Interviewer: How does an antibody grip a surface where exposed leucines and valine lie among charged side chains?

Designer: It has to cover the nonpolar patches while giving polar groups partners to replace the water they lose. That is the problem at this mostly helical site on a DUF3136 domain-containing protein from Synechococcales. All structures and outcomes here are model predictions, untested by experiment.

Interviewer: The target sequence is: MPQVQGQPPTIGELEAKYSLYCKAMRLLLKEGRTMEAIQRTVCWSRLEQLHICLPSRYKSPDYLYAVLKRDLR

The starting antibody Fv is: VH: QVQLVQSGAEVKKPGASVKVSCKAFGYTFTSYAIHWVRQAPGQGLEWVGWIQINNGETRYAQKFQGRVTMTRDTSISTAYMELSRLRSDDTAVYYCARDLEGLGSGVAAYWGQGTMVTVSS VL: DIQMTQSPSSVSASVGDRVTIACQASQSIYFELNWYQQRPGKAPQLLIYKASTLQSGVPSRFSGSGSGTDFTLTINSLQPEDFATYYCQQSFSYPLTFGGGTKLEIK

H: and L: mark its heavy and light chains, unprefixed residues belong to the target, and numbering runs sequentially along each chain. What does the first trial, H:serine 31 to glycine, do?

Designer: Predicted binding is essentially unchanged, so the starting design stays. The serine only grazes Pro8 and glycine makes no lasting contact, suggesting little is at stake.

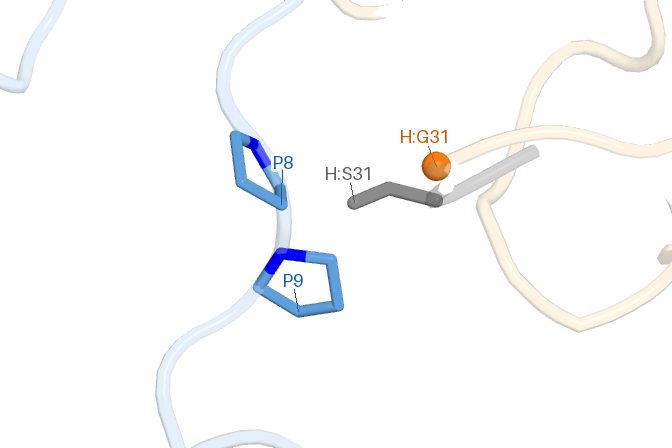
H:serine 31 to glycine near Pro8 and Pro9, with the old side chain gray, the new orange and target residues blue. Only one of the repeated predictions is pictured each time, with dashes for its possible hydrogen bonds; the text goes by what most predictions agree on, which may be fewer bonds.

Interviewer: And H:serine 31 to aspartate with H:glutamate 101 to aspartate?

Designer: The calculation strongly disfavors the pair and cannot place the antibody reliably. H:Glu101 forms salt bridges with Lys17 and Arg46, which the shorter aspartate may not reach, though either mutation could be responsible.

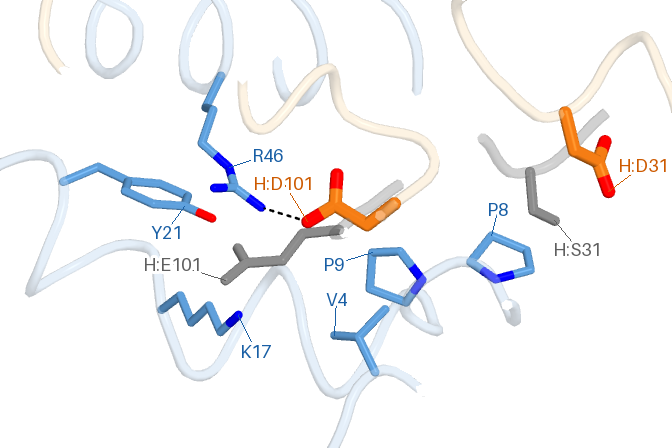
H:serine 31 to aspartate and H:glutamate 101 to aspartate, with Pro8, Lys17 and Arg46.

Interviewer: What about H:serine 105 to methionine with L:phenylalanine 92 to tyrosine?

Designer: Predicted binding is greatly reduced, with no dependable structure. H:Ser105 only brushes Val42 and Arg46, whereas L:Phe92 lies against Leu28, Arg33 and Thr41 and shares a backbone hydrogen bond with Val42. This trial cannot separate the two effects.

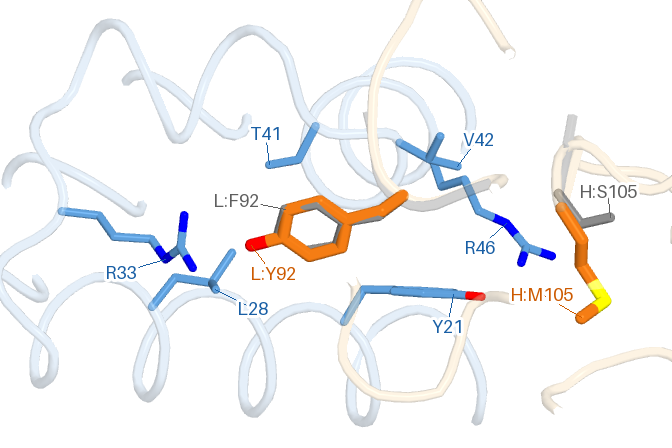
H:serine 105 to methionine and L:phenylalanine 92 to tyrosine, overlaid on the earlier pose near Leu28, Val42 and Arg46.

Interviewer: And L:phenylalanine 92 to alanine?

Designer: It is predicted to destabilize the complex severely. No trustworthy arrangement emerges, but a methyl group presumably cannot fill the ring's space between Leu28, Arg33 and Thr41.

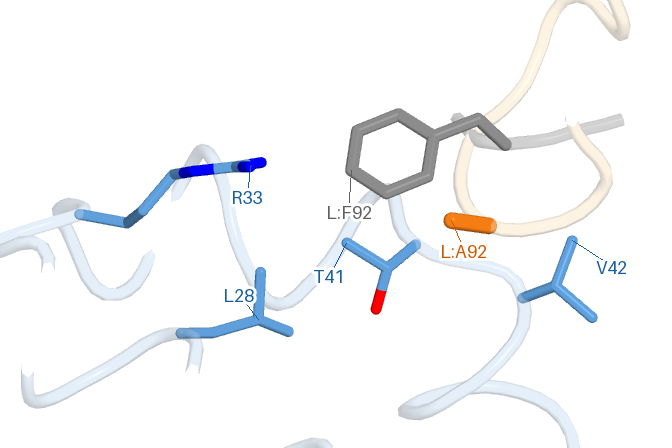
L:phenylalanine 92 to alanine beside Leu28, Arg33 and Thr41.

Interviewer: How does H:tyrosine 110 to arginine with L:phenylalanine 92 to tyrosine fare?

Designer: That variant is far less likely to bind, by the model, and its placement is uncertain. H:Tyr110 only skims Gln5, so the closely packed L:Phe92 is the likelier source, though this is an inference.

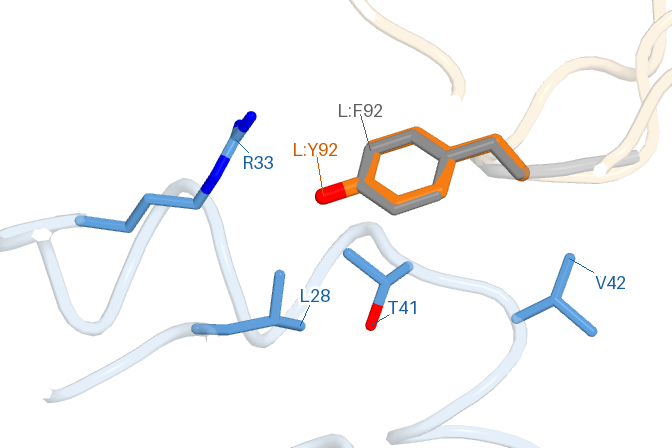
L:phenylalanine 92 to tyrosine, overlaid on the earlier pose near Leu28, Arg33 and Thr41.

Interviewer: And H:serine 105 to tryptophan?

Designer: Predicted binding is reduced. Where serine hardly meets the target, tryptophan presses against Lys17, Tyr21 and Arg46 and adds a backbone hydrogen bond to Arg46. Those gains don't explain the loss, though the ring may crowd the charged partners of H:Glu101.

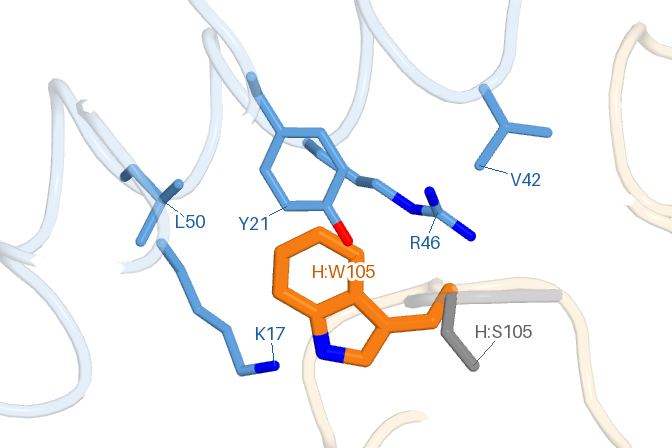
H:serine 105 to tryptophan beside Lys17, Tyr21 and Arg46.

Interviewer: What does L:phenylalanine 92 to histidine do?

Designer: The calculation disfavors it heavily and settles on no clear complex. Histidine keeps a ring, but a smaller, more polar one that probably suits Leu28 poorly.

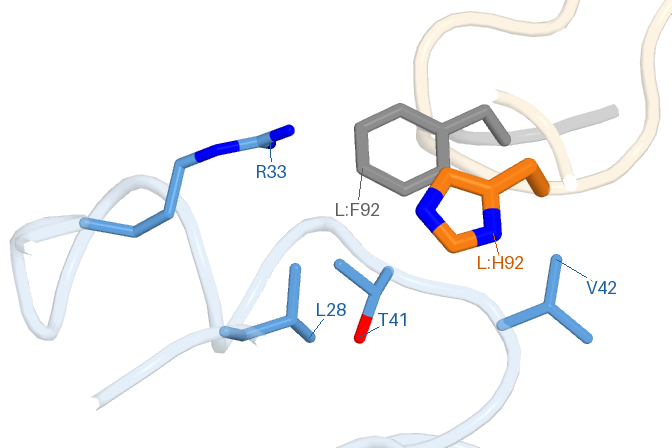
L:phenylalanine 92 to histidine among Leu28, Arg33 and Thr41.

Interviewer: And H:alanine 33 to aspartate together with L:phenylalanine 92 to histidine?

Designer: Predicted binding is sharply reduced, and the geometry is unresolved. H:Ala33 has no persistent target contact. Histidine alone causes a large loss, so the aspartate's effect is unclear.

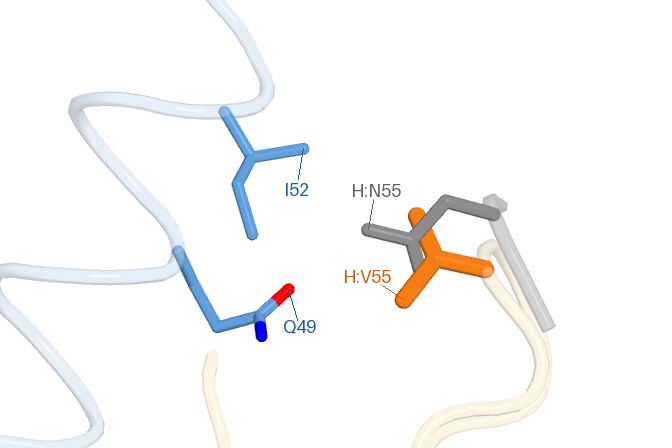
H:asparagine 55 to valine near Gln49 and Ile52.

Interviewer: What about H:asparagine 55 to valine?

Designer: It is predicted to destabilize the complex greatly, leaving no reliable placement. The asparagine hydrogen-bonds to Gln49, which valine's nonpolar side chain cannot do, and that may account for the loss.

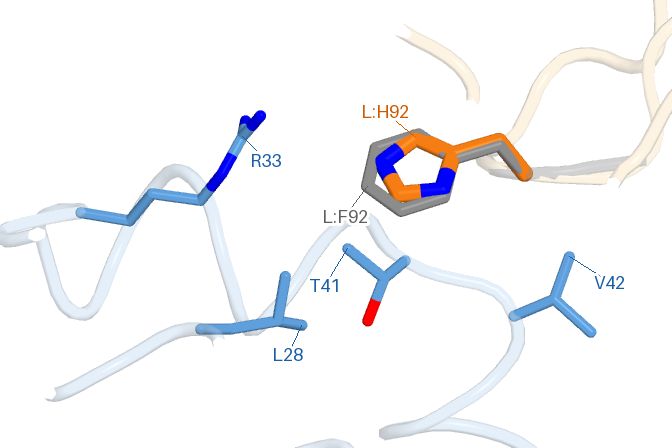
L:phenylalanine 92 to histidine, overlaid on the earlier pose near Leu28, Arg33 and Thr41.

Interviewer: And H:leucine 103 to threonine?

Designer: Binding becomes much less likely, by the model, with no convincing fit. Leucine nestles against Leu14, Gln49 and Leu50, a patch for which threonine is probably too short and polar.

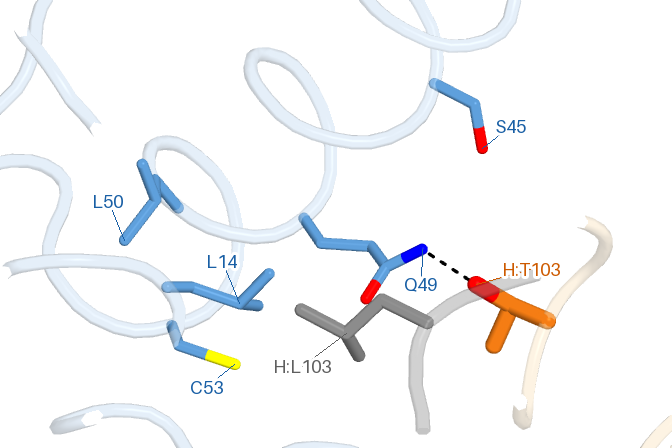
H:leucine 103 to threonine beside Leu14, Gln49 and Leu50.

Interviewer: How about H:glutamine 52 to serine?

Designer: The calculation strongly disfavors it and leaves the docking uncertain. The glutamine makes only glancing contact with Gln49, too little to explain such a loss.

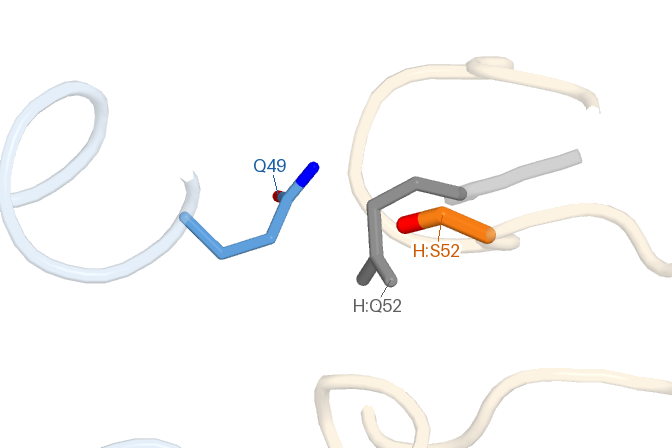
H:glutamine 52 to serine near Gln49.

Interviewer: And H:glutamate 101 to tyrosine with L:tyrosine 30 to phenylalanine?

Designer: Predicted binding falls steeply, without a credible structure. One mutation removes the charge facing Lys17 and Arg46. The other strips the hydroxyl from L:Tyr30, which rests against Leu28 and hydrogen-bonds to Glu31 and Arg33. Both may contribute.

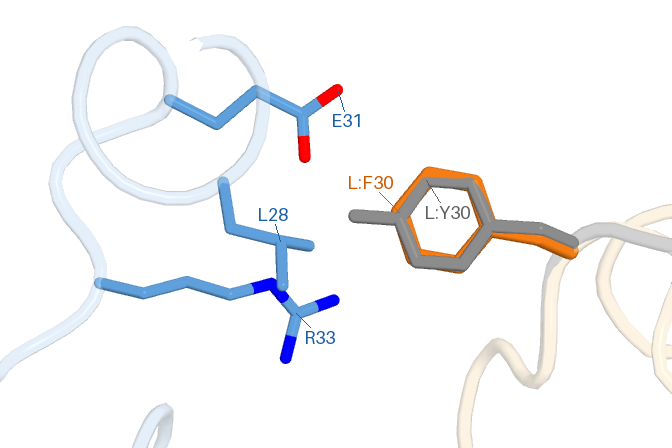
L:tyrosine 30 to phenylalanine, overlaid on the earlier pose near Leu28, Glu31 and Arg33.

Interviewer: What about H:glutamate 101 to glutamine?

Designer: It is predicted to destabilize the complex severely, and no firm arrangement appears. Glutamine is similar in size but neutral, which suggests Lys17 and Arg46 need the charge itself.

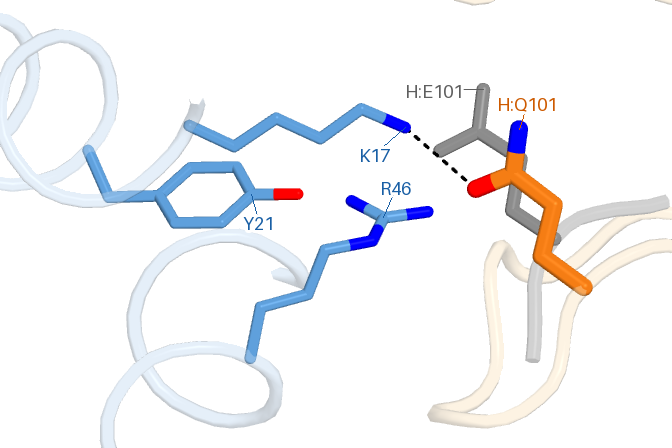
H:glutamate 101 to glutamine beside Lys17, Tyr21 and Arg46.

Interviewer: And L:serine 93 to glutamate?

Designer: The modelled interface improves, and this replaces the start as the best design so far. Serine only brushes Arg40, Thr41 and Val42, whereas glutamate forms a salt bridge with Arg40, the likely source of the gain.

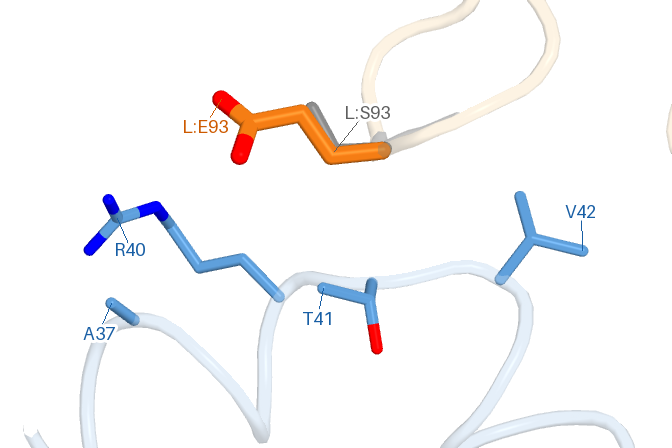
L:serine 93 to glutamate near Arg40, Thr41 and Val42.

Interviewer: On that design, what does L:phenylalanine 92 to tyrosine do?

Designer: Predicted binding is reduced, so phenylalanine stays. Tyrosine keeps the contacts with Leu28, Thr41 and Val42 but loses Arg33, and L:Tyr30 loses its packing against Leu27. The added hydroxyl seems to fit poorly.

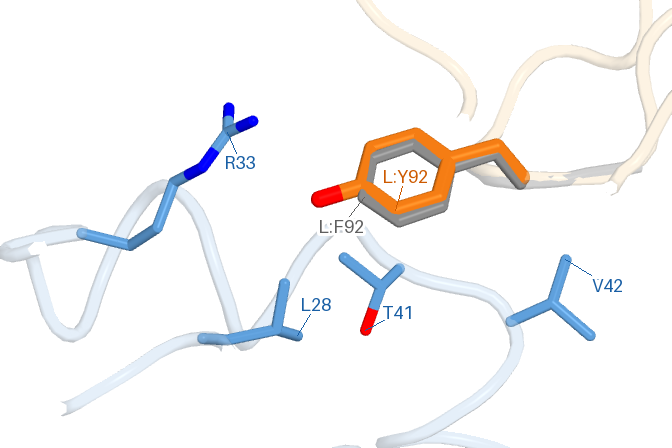
L:phenylalanine 92 to tyrosine beside Leu28, Arg33 and Thr41.

Interviewer: And H:glycine 104 to alanine with L:tyrosine 94 to arginine?

Designer: The modelled interface deteriorates badly, and neither is kept. Alanine, like glycine, only skims Val42 and Arg46. Arginine retains the hydrogen bonds to Ser45 and the Arg40 backbone but loses the ring's packing against Thr41, Val42 and Ser45. That loss may outweigh a new contact between H:Tyr32 and Pro8, though alanine could also strain its loop.

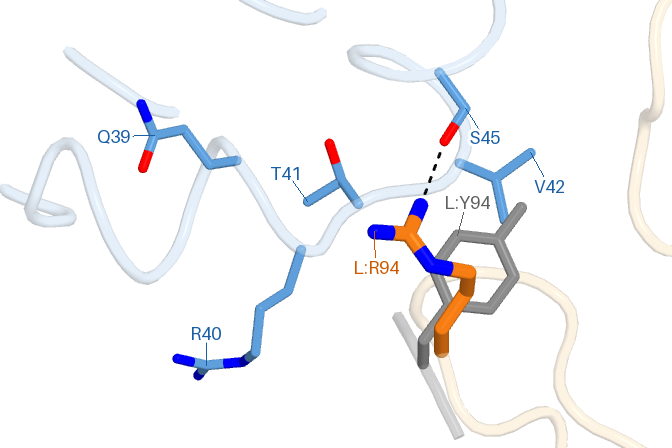
L:tyrosine 94 to arginine near Arg40, Thr41, Val42 and Ser45.

Interviewer: What about H:leucine 100 to histidine with H:glycine 102 to proline?

Designer: The pair is predicted to stabilize the complex, and both join the best design so far. Neither residue at H:100 contacts the target steadily. Unlike glycine, H:Pro102 rests against Pro9, and both it and H:Gly104 gain backbone hydrogen bonds to Arg46. Proline may hold the loop in a suitable shape.

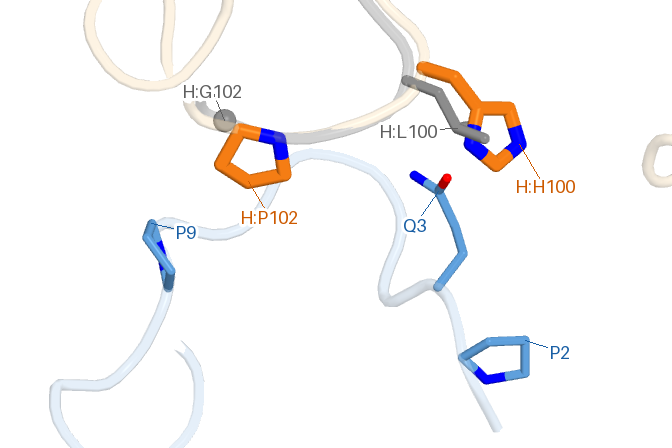
H:leucine 100 to histidine and H:glycine 102 to proline, with Pro2, Gln3 and Pro9.

Interviewer: And H:histidine 100 to leucine with L:tyrosine 94 to phenylalanine?

Designer: The calculation favors the pair, and both are kept. The restored leucine still has no lasting target contact. Phenylalanine preserves the packing against Thr41, Val42 and Ser45 and the backbone bond with Arg40, while H:Asn54 gains a hydrogen bond to Gln49. In the preceding design L:Tyr94 no longer hydrogen-bonds to Ser45, so its hydroxyl may be dispensable, but neither mutation can take sole credit.

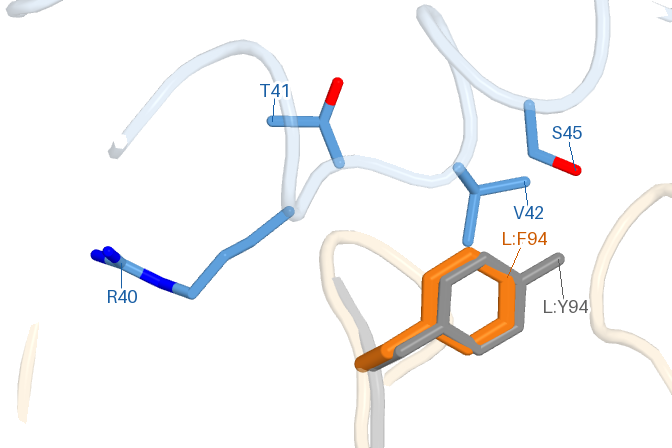
L:tyrosine 94 to phenylalanine beside Arg40, Thr41, Val42 and Ser45.

Interviewer: Which design ranks highest overall?

Designer: That one, with predicted binding greatly improved over the start. It differs by H:Pro102, L:Glu93 and L:Phe94, and its sequence is: VH: QVQLVQSGAEVKKPGASVKVSCKAFGYTFTSYAIHWVRQAPGQGLEWVGWIQINNGETRYAQKFQGRVTMTRDTSISTAYMELSRLRSDDTAVYYCARDLEPLGSGVAAYWGQGTMVTVSS VL: DIQMTQSPSSVSASVGDRVTIACQASQSIYFELNWYQQRPGKAPQLLIYKASTLQSGVPSRFSGSGSGTDFTLTINSLQPEDFATYYCQQSFEFPLTFGGGTKLEIK

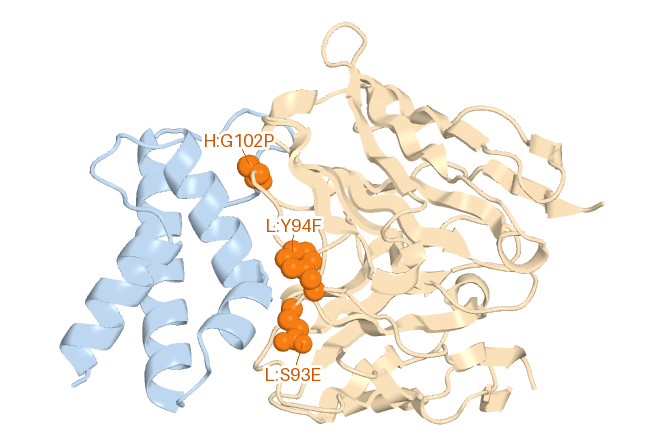
The whole complex, target pale blue and antibody pale orange, with side chains that differ from the start as orange spheres.

Interviewer: What does this target want from a binder?

Designer: The predictions favor acids facing its basic residues: H:Glu101 for Lys17 and Arg46, and L:Glu93 for Arg40. They favor nonpolar packing from L:Phe92 near Leu28, H:Leu103 near Leu50 and an aromatic ring at L:94 against Val42. In the best model, H:Pro102 and H:Gly104 offer backbone hydrogen bonds to Arg46, L:Tyr30 bonds to Glu31 and Arg33, and polar heavy-chain residues surround Gln49.

They disfavor neutralizing H:Glu101, making L:Phe92 smaller or more polar, and placing threonine at H:103, serine at H:52 or valine at H:55. They also disfavor tryptophan at H:105, where more contact comes with weaker predicted binding.